Biochemist: The residue that catches my eye is an arginine on a strand near the end of the target, a Holliday junction resolvase from the TACK group of archaea. We start with a 79-residue minibinder.

The target sequence: MGASSYYKGRNREYYAMRLLKKKGWVCVRSAASHSPADILAAKNGVVRLIQVKSGKINLKERKDLKRWAKAFKAKAEVWHFKNGRIIKETLKIVKERRG

The starting binder: DEEDYEYKKEIIFVDMKGKKEGTLTLDFKNKIITFRDADGKLKKKAKLDGNKFIFELMGEKFEFTFDPKTNELDIKPIQ

Structure prediction before any mutation:
Amino acid sequence: MGASSYYKGRNREYYAMRLLKKKGWVCVRSAASHSPADILAAKNGVVRLIQVKSGKINLKERKDLKRWAKAFKAKAEVWHFKNGRIIKETLKIVKERRG
Amino acid sequence: DEEDYEYKKEIIFVDMKGKKEGTLTLDFKNKIITFRDADGKLKKKAKLDGNKFIFELMGEKFEFTFDPKTNELDIKPIQ
């Protein structure tokens, strides 16, 4: 974590990864500027793609995260940092199925 | 089975130590808001009227605005 970004987005990402690792998830922070997920986490065959936000997440970002989660067969999550809380929103990934 | 439509949304509140405080469920199909504590026990149940509501947790109020067509969720702390 860089000194100038200590209390900014990268700090939130590293903190989120610490929480995930405490619960047994292996994690990697995405460095790619084109990835819609800030964190990829996996445990026991389950994959989670997580975007960490303190502000709003727009429609394009939501669609991109859902598209990648569908491709990875992963859960898509947005973690909102608000008022000393993490508010976790799970995005629905609907698979086409015959019904 | 619709890819872009969410009729039910789960929102998990976690403190900065990583402890789960509870789960808020918004059911737009049945128009119900429920809150369950960290142990899964139902603590609140209310009518979901539209896509905007105020939720209070431990004396702090939050205004939620959700658009199921765009999947945008806006969370504003309020006093």

How do they meet?

Structural biologist: That is the target's Arg85, and the binder's Glu21, Leu57 and Glu60 gather around it. The binder's first strand pairs with the target's backbone at Ile86 and Lys88, while its seventh strand reaches the target's Arg62, His80 and Glu89. All the complexes here are modelled, and the binding outcomes are predicted from them rather than measured.

Biochemist: Take each round against the best design so far. Gain, loss or no change from tryptophan in place of the binder's Ile12, with serine in place of Met16?

Structural biologist: A predicted loss. Trp12 keeps the backbone hydrogen bond to the target's Lys88 and adds packing there. Ser16 trades methionine's packing on the target's Gly84 for a backbone hydrogen bond. Losing that nonpolar bulk may be the cost, but either replacement could be responsible.

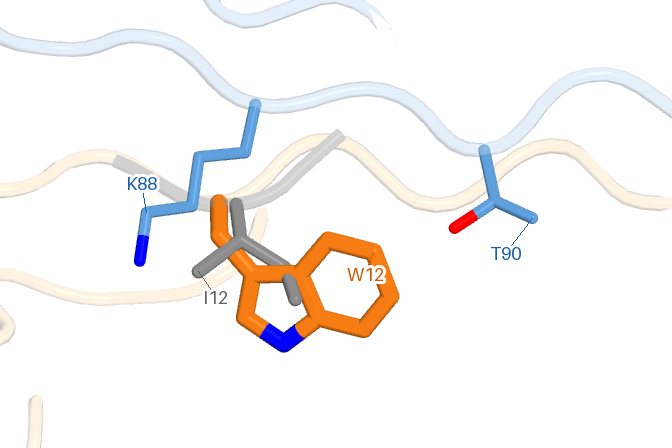
Tryptophan (orange) in place of Ile12 (gray), with the target's Lys88 and Thr90 in blue. Dashes in these pictures mark polar contacts in a single prediction; only those that persist from model to model count as bonds in the text.

Biochemist: What is predicted for arginine in place of Lys9, with lysine in place of Glu21?

Structural biologist: Decline, and a steep one. Lys9 forms a salt bridge with the target's Glu89, and Glu21 with its Arg85, but the variant has no reliable docking. Plausibly, Lys21 turns attraction to Arg85 into repulsion.

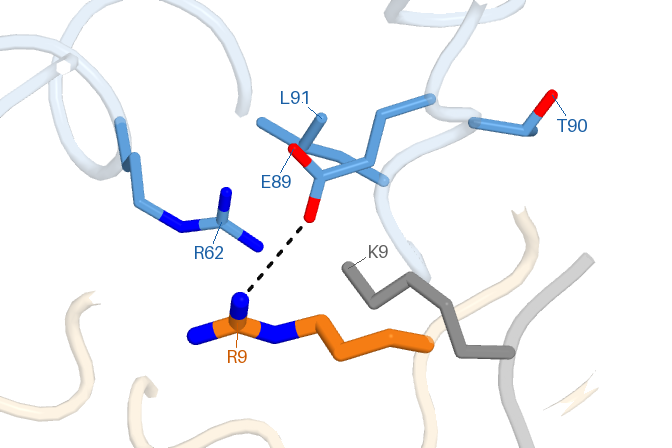
Arginine in place of Lys9, with the target's Arg62, Glu89, Thr90 and Leu91.

Biochemist: For tighter binding, is it worth synthesizing asparagine in place of Ile11, with glutamine in place of Leu57?

Structural biologist: No, it is predicted to bind far worse, and no convincing complex forms. Ile11 grazes the target's Ile87 and Lys88, and Leu57 rests against its Arg85. Making both polar may weaken the interface or the binder's own fold.

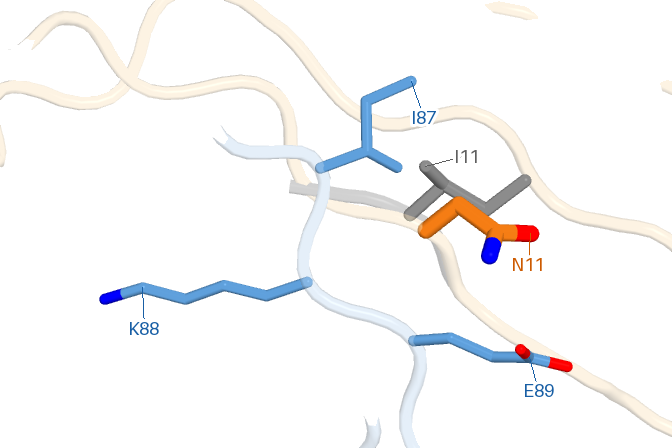
Asparagine in place of Ile11, with the target's Ile87, Lys88 and Glu89.

Biochemist: Is the interaction likely to be reinforced by tryptophan in place of Ile11 alone?

Structural biologist: No, the prediction leaves it about as is. The ring packs on the target's Ile87 and Glu89, well beyond isoleucine's light touch. There seems to be room for bulk, but no reward.

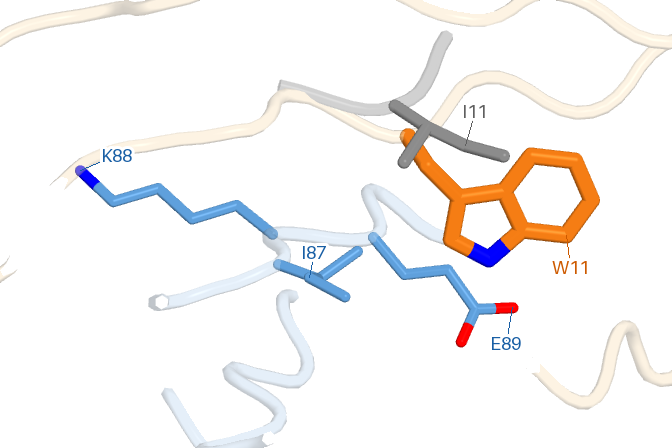
Tryptophan in place of Ile11, with the target's Ile87, Lys88 and Glu89.

Biochemist: Gain, loss or no change from glutamine in place of Ile12, with alanine in place of Gly18?

Structural biologist: A large predicted loss, with no trustworthy binding geometry. Ile12 pairs with the target's Lys88, and Gly18 sits in a loop skimming its Tyr15 and Leu19. Glutamine favors strands less than isoleucine does, and the loop may need glycine's flexibility.

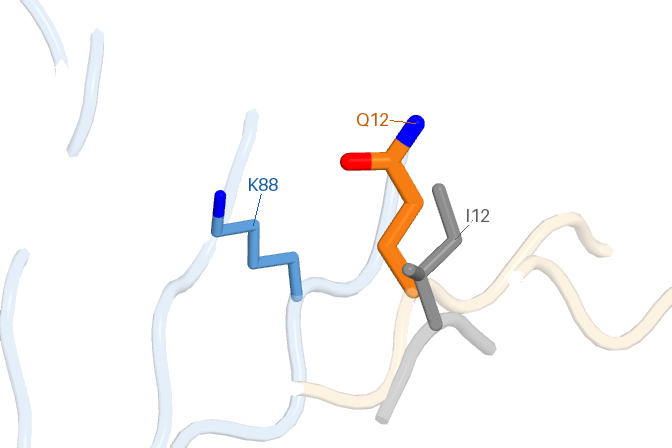
Glutamine in place of Ile12, with the target's Lys88.

Biochemist: A verdict on lysine in place of Glu6?

Structural biologist: Decline, by prediction. From the binder's helix, Glu6 packs on the target's Lys92 and hydrogen-bonds to its backbone. Lys6 holds no lasting contact, perhaps because this part of the target is already rich in positive charge.

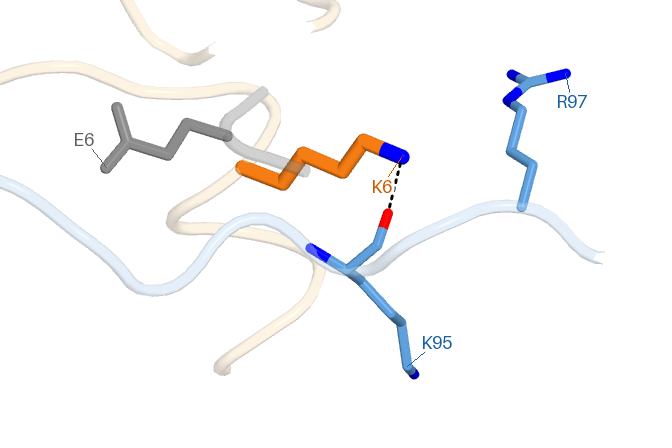
Lysine in place of Glu6, the old binder laid onto the new pose, with the target's Lys95 and Arg97.

Biochemist: Would glutamate in place of Ile11 be worth making?

Structural biologist: No, expect far weaker binding. The model cannot place the binder with confidence. Since isoleucine only brushes the target, I suspect that a charge is unwelcome beside the target's nonpolar Ile87 and acidic Glu89, or that it unsettles the binder's strand.

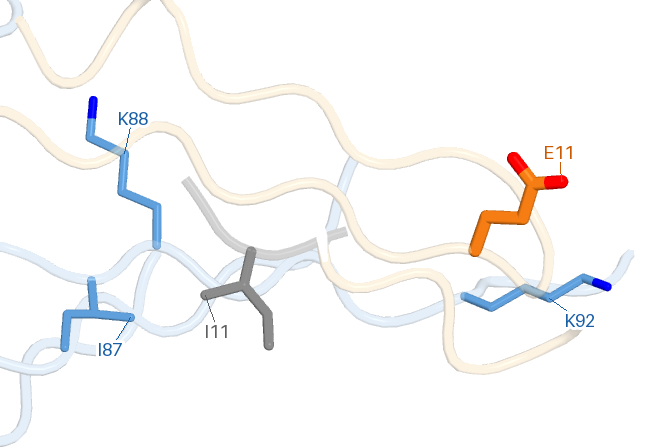
Glutamate in place of Ile11, laid onto the earlier pose, with the target's Ile87, Lys88 and Lys92.

Biochemist: Is the interaction reinforced by glutamine in place of Lys9, with tyrosine in place of Ile11?

Structural biologist: No, it is predicted to stay much the same. Gln9 gives up the salt bridge to the target's Glu89, but also removes a positive charge near its Arg62. Tyr11 packs on the target's Ile87 and Glu89, as tryptophan does. These effects may cancel.

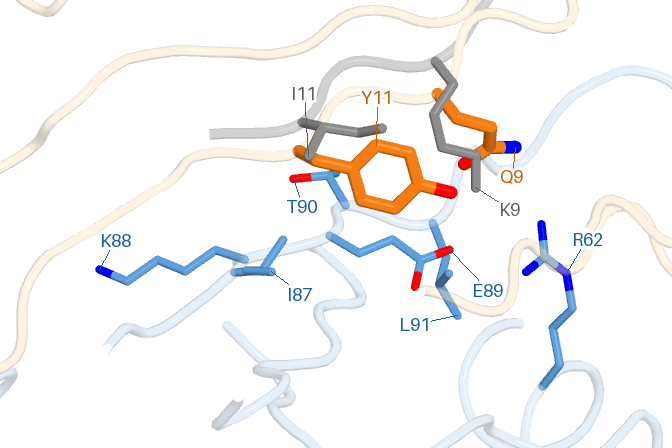
Glutamine in place of Lys9 and tyrosine in place of Ile11, with the target's Arg62 and Ile87 through Leu91.

Biochemist: Gain, loss or no change from tryptophan in place of Asp4, with tyrosine in place of Lys17?

Structural biologist: No real change is predicted. Asp4 has no steady partner, whereas Trp4 lies against the target's Ile93 and Lys95. In the loop, Tyr17 loses the backbone hydrogen bond to the target's Tyr15. We still have the starting design.

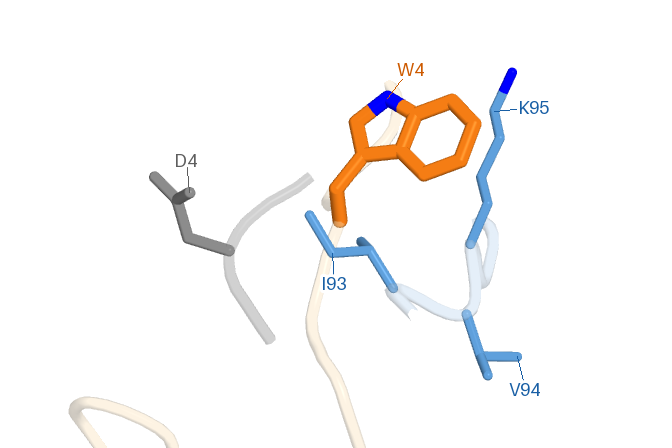
Tryptophan in place of Asp4, the old binder laid onto the new pose, with the target's Ile93, Val94 and Lys95.

Biochemist: Aspartate in place of Glu72, with serine in place of Pro77?

Structural biologist: Improvement, in the prediction, so both carry forward. Glu72 hardly engages the target, but the shorter Asp72 packs on its Arg62 and forms a salt bridge with its Lys66, despite lying near its Glu89. Ser77 hydrogen-bonds to the target's Asn83, where proline only packs. Either could account for the gain.

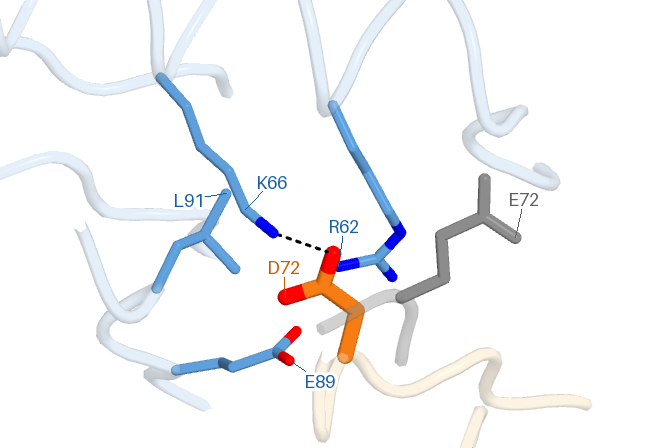
Aspartate in place of Glu72, the old binder laid onto the new pose, with the target's Arg62, Lys66, Glu89 and Leu91.

Biochemist: Is tyrosine in place of Phe62 worth synthesizing?

Structural biologist: Yes, it is predicted to bind better, and it joins the best design so far. The ring still packs on the target's Ile87, now also meets its Lys82 and Arg85, and hydrogen-bonds to that arginine. The binder's Glu60 shifts from Arg85 to the target's Asn83. An added hydroxyl seems to suit this border between nonpolar and charged surface.

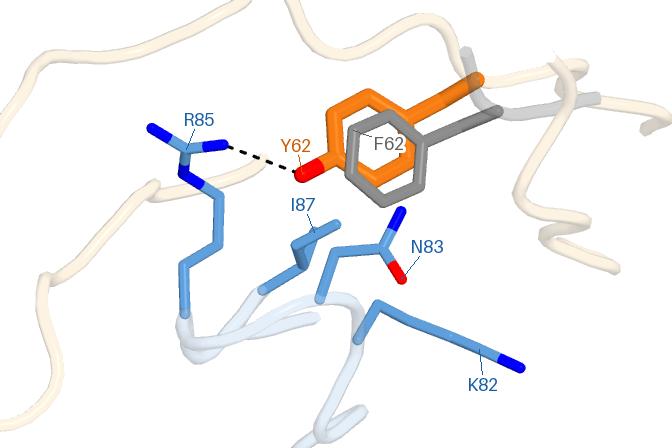
Tyrosine in place of Phe62, with the target's Lys82, Asn83, Arg85 and Ile87.

Biochemist: Does serine in place of Asp74 reinforce the interaction?

Structural biologist: No, the prediction has it undermined. Asp74 is in faint contact with the target's Lys56 and Arg62, and Ser74 has no steady partner. The binder's Ile75 also loses its backbone hydrogen bond to the target's Lys82. Even a loosely placed acid may help beside basic residues.

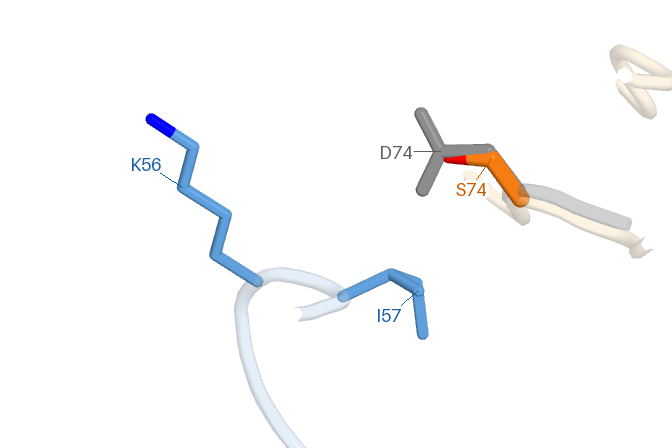
Serine in place of Asp74, with the target's Lys56 and Ile57.

Biochemist: Gain, loss or no change from methionine in place of Ile12, with arginine in place of Gly18?

Structural biologist: A heavy predicted loss. Met12 keeps the pairing with the target's Lys88 and adds packing, but Arg18 finds no partner, and the binder's Met16 loses its backbone hydrogen bond to the target's Tyr15. The loop may be distorted, though the two replacements cannot be separated.

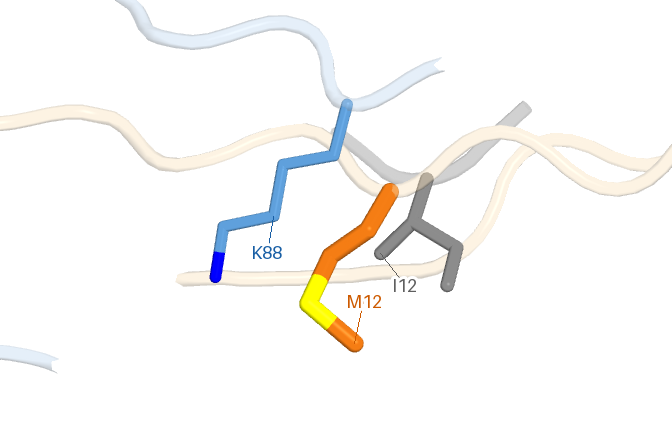
Methionine in place of Ile12, with the target's Lys88.

Biochemist: A verdict on arginine in place of Lys17, with lysine in place of Glu21?

Structural biologist: Decline, predicted to be severe. Arg17 loses the backbone hydrogen bond to the target's Tyr15, and Lys21 loses the salt bridge to its Arg85. The first bond also disappears in the tolerated Tyr17 variant, so I suspect the charge reversal more.

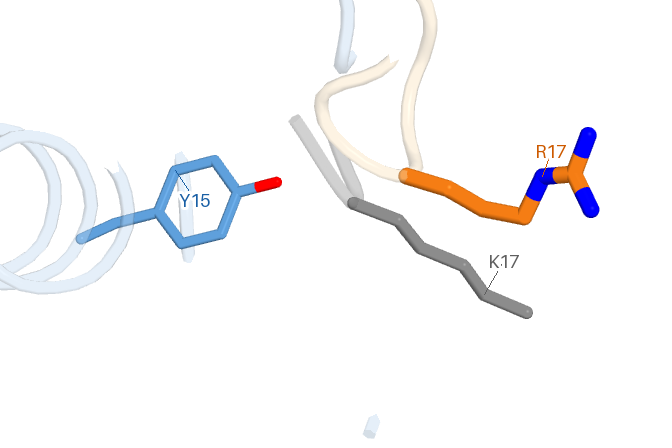
Arginine in place of Lys17, with the target's Tyr15.

Biochemist: Should I make valine in place of Leu57, with glutamate in place of Asp72?

Structural biologist: No, predicted binding is far worse. Val57 scarcely reaches the target's Arg85, on which leucine packs. Glu72 leaves the target's Arg62 and Lys66 for its Leu59. Both replacements keep the chemistry and alter the length, which suggests that reach matters.

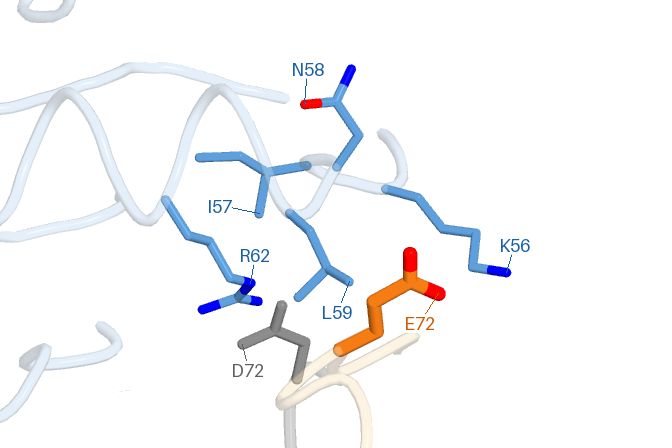
Glutamate in place of Asp72, the old binder laid onto the new pose, with the target's Lys56 through Leu59 and Arg62.

Biochemist: Is the interaction reinforced by asparagine in place of Glu21, with serine in place of Asp72?

Structural biologist: No, it is predicted to be badly undermined. Asn21 offers the target's Arg85 a hydrogen bond instead of a salt bridge. Ser72 loses the bridge to its Lys66 and only grazes its Arg62. Neutral polar groups appear to be poor substitutes at one or both sites.

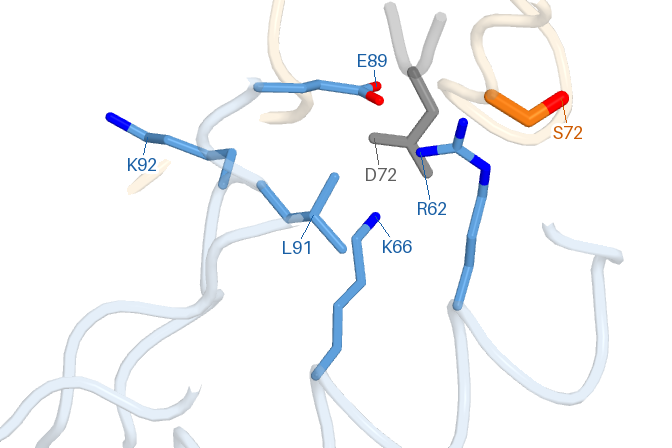
Serine in place of Asp72, with the target's Arg62, Lys66, Glu89, Leu91 and Lys92.

Biochemist: Gain, loss or no change from valine in place of Lys9, with phenylalanine in place of Leu57?

Structural biologist: A large loss, as modelled. Val9 still packs on the target's Glu89, but lacks the salt bridge and the hydrogen bond lysine now makes to the target's Thr90 backbone. Phe57 still meets the target's Arg85, while the binder's Phe13 loses touch with it, perhaps through crowding. The earlier Gln9 variant tolerates losing the bridge, so that alone may not explain this.

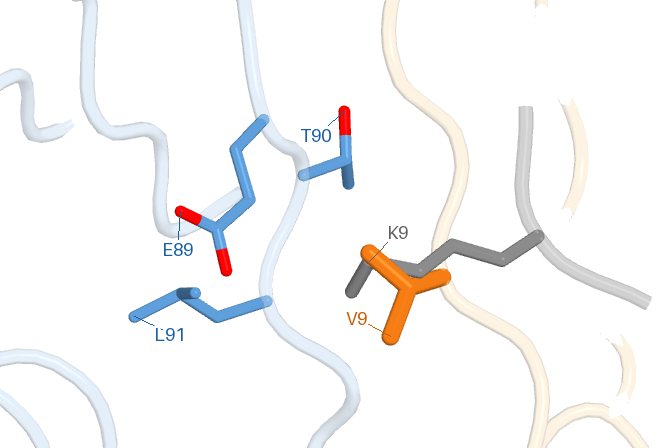
Valine in place of Lys9, with the target's Glu89, Thr90 and Leu91.

Biochemist: Glutamine in place of Asn71, with valine in place of Leu73?

Structural biologist: Improvement is the prediction, and both are kept. Asn71 barely meets the target's Glu89, whereas the longer Gln71 packs on its Lys92. Val73 retains leucine's contacts with the target's Arg62 and Glu89, and the flanking Asp72 and Asp74 gain salt bridges to that arginine. The strand may sit better, though neither replacement is tried alone.

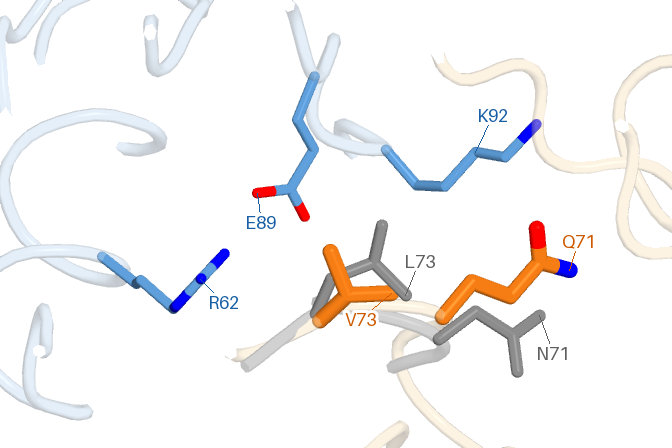
Glutamine in place of Asn71 and valine in place of Leu73, with the target's Arg62, Glu89 and Lys92.

Biochemist: Is tyrosine in place of Ile12, with glutamate in place of Asp15, worth synthesizing?

Structural biologist: No, it is expected to bind far worse. The pairing slips by a residue: the binder's Phe13 takes over the backbone bond to the target's Lys88, and Glu15, previously marginal, pairs with its Ile86. Tyr12 lands on the target's Ile87 and Glu89, and the binder's Lys9 loses its hold on Glu89 and Thr90. The new register apparently fits less well.

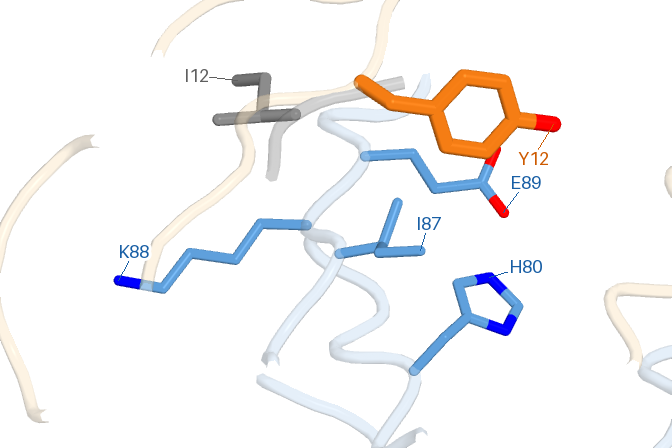
Tyrosine in place of Ile12, the old binder laid onto the new pose, with the target's His80, Ile87, Lys88 and Glu89.

Biochemist: Which design comes out best overall?

Structural biologist: The one carrying Tyr62, Gln71, Asp72, Val73 and Ser77. It has a confidently modelled interface and is predicted to bind far better than the start.

Its sequence: DEEDYEYKKEIIFVDMKGKKEGTLTLDFKNKIITFRDADGKLKKKAKLDGNKFIFELMGEKYEFTFDPKTQDVDIKSIQ

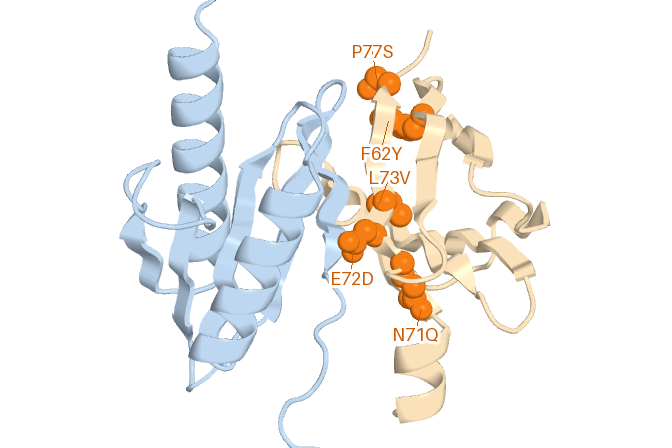
The final complex, target in pale blue and binder in pale orange, with side chains that differ from the start as orange spheres.

Biochemist: So what does this target want from a binder?

Structural biologist: The predictions favor a strand paired with the target's Ile86 and Lys88 through the binder's Val14 and Ile12, with Met16 packed beside it. Around the target's Arg85 and Ile87, they favor an acid at binder position 21, leucine at 57, and the aromatic Phe13 and Tyr62, the latter adding a hydrogen bond. Aspartates at 72 and 74 suit the basic patch around the target's Arg62, and Glu6 is better left acidic. Gln71 with Val73, and a small polar Ser77 by the target's Asn83, belong to favored pairs.

They disfavor reversing or removing those acids, and putting an acid at binder position 11, where aromatics are merely tolerated. Every variant altering the binder's Ile12, Gly18, Glu21 or Leu57 is predicted to bind worse, though always alongside another replacement. Extra bulk earns little in these models unless it comes with chemistry that matches the target.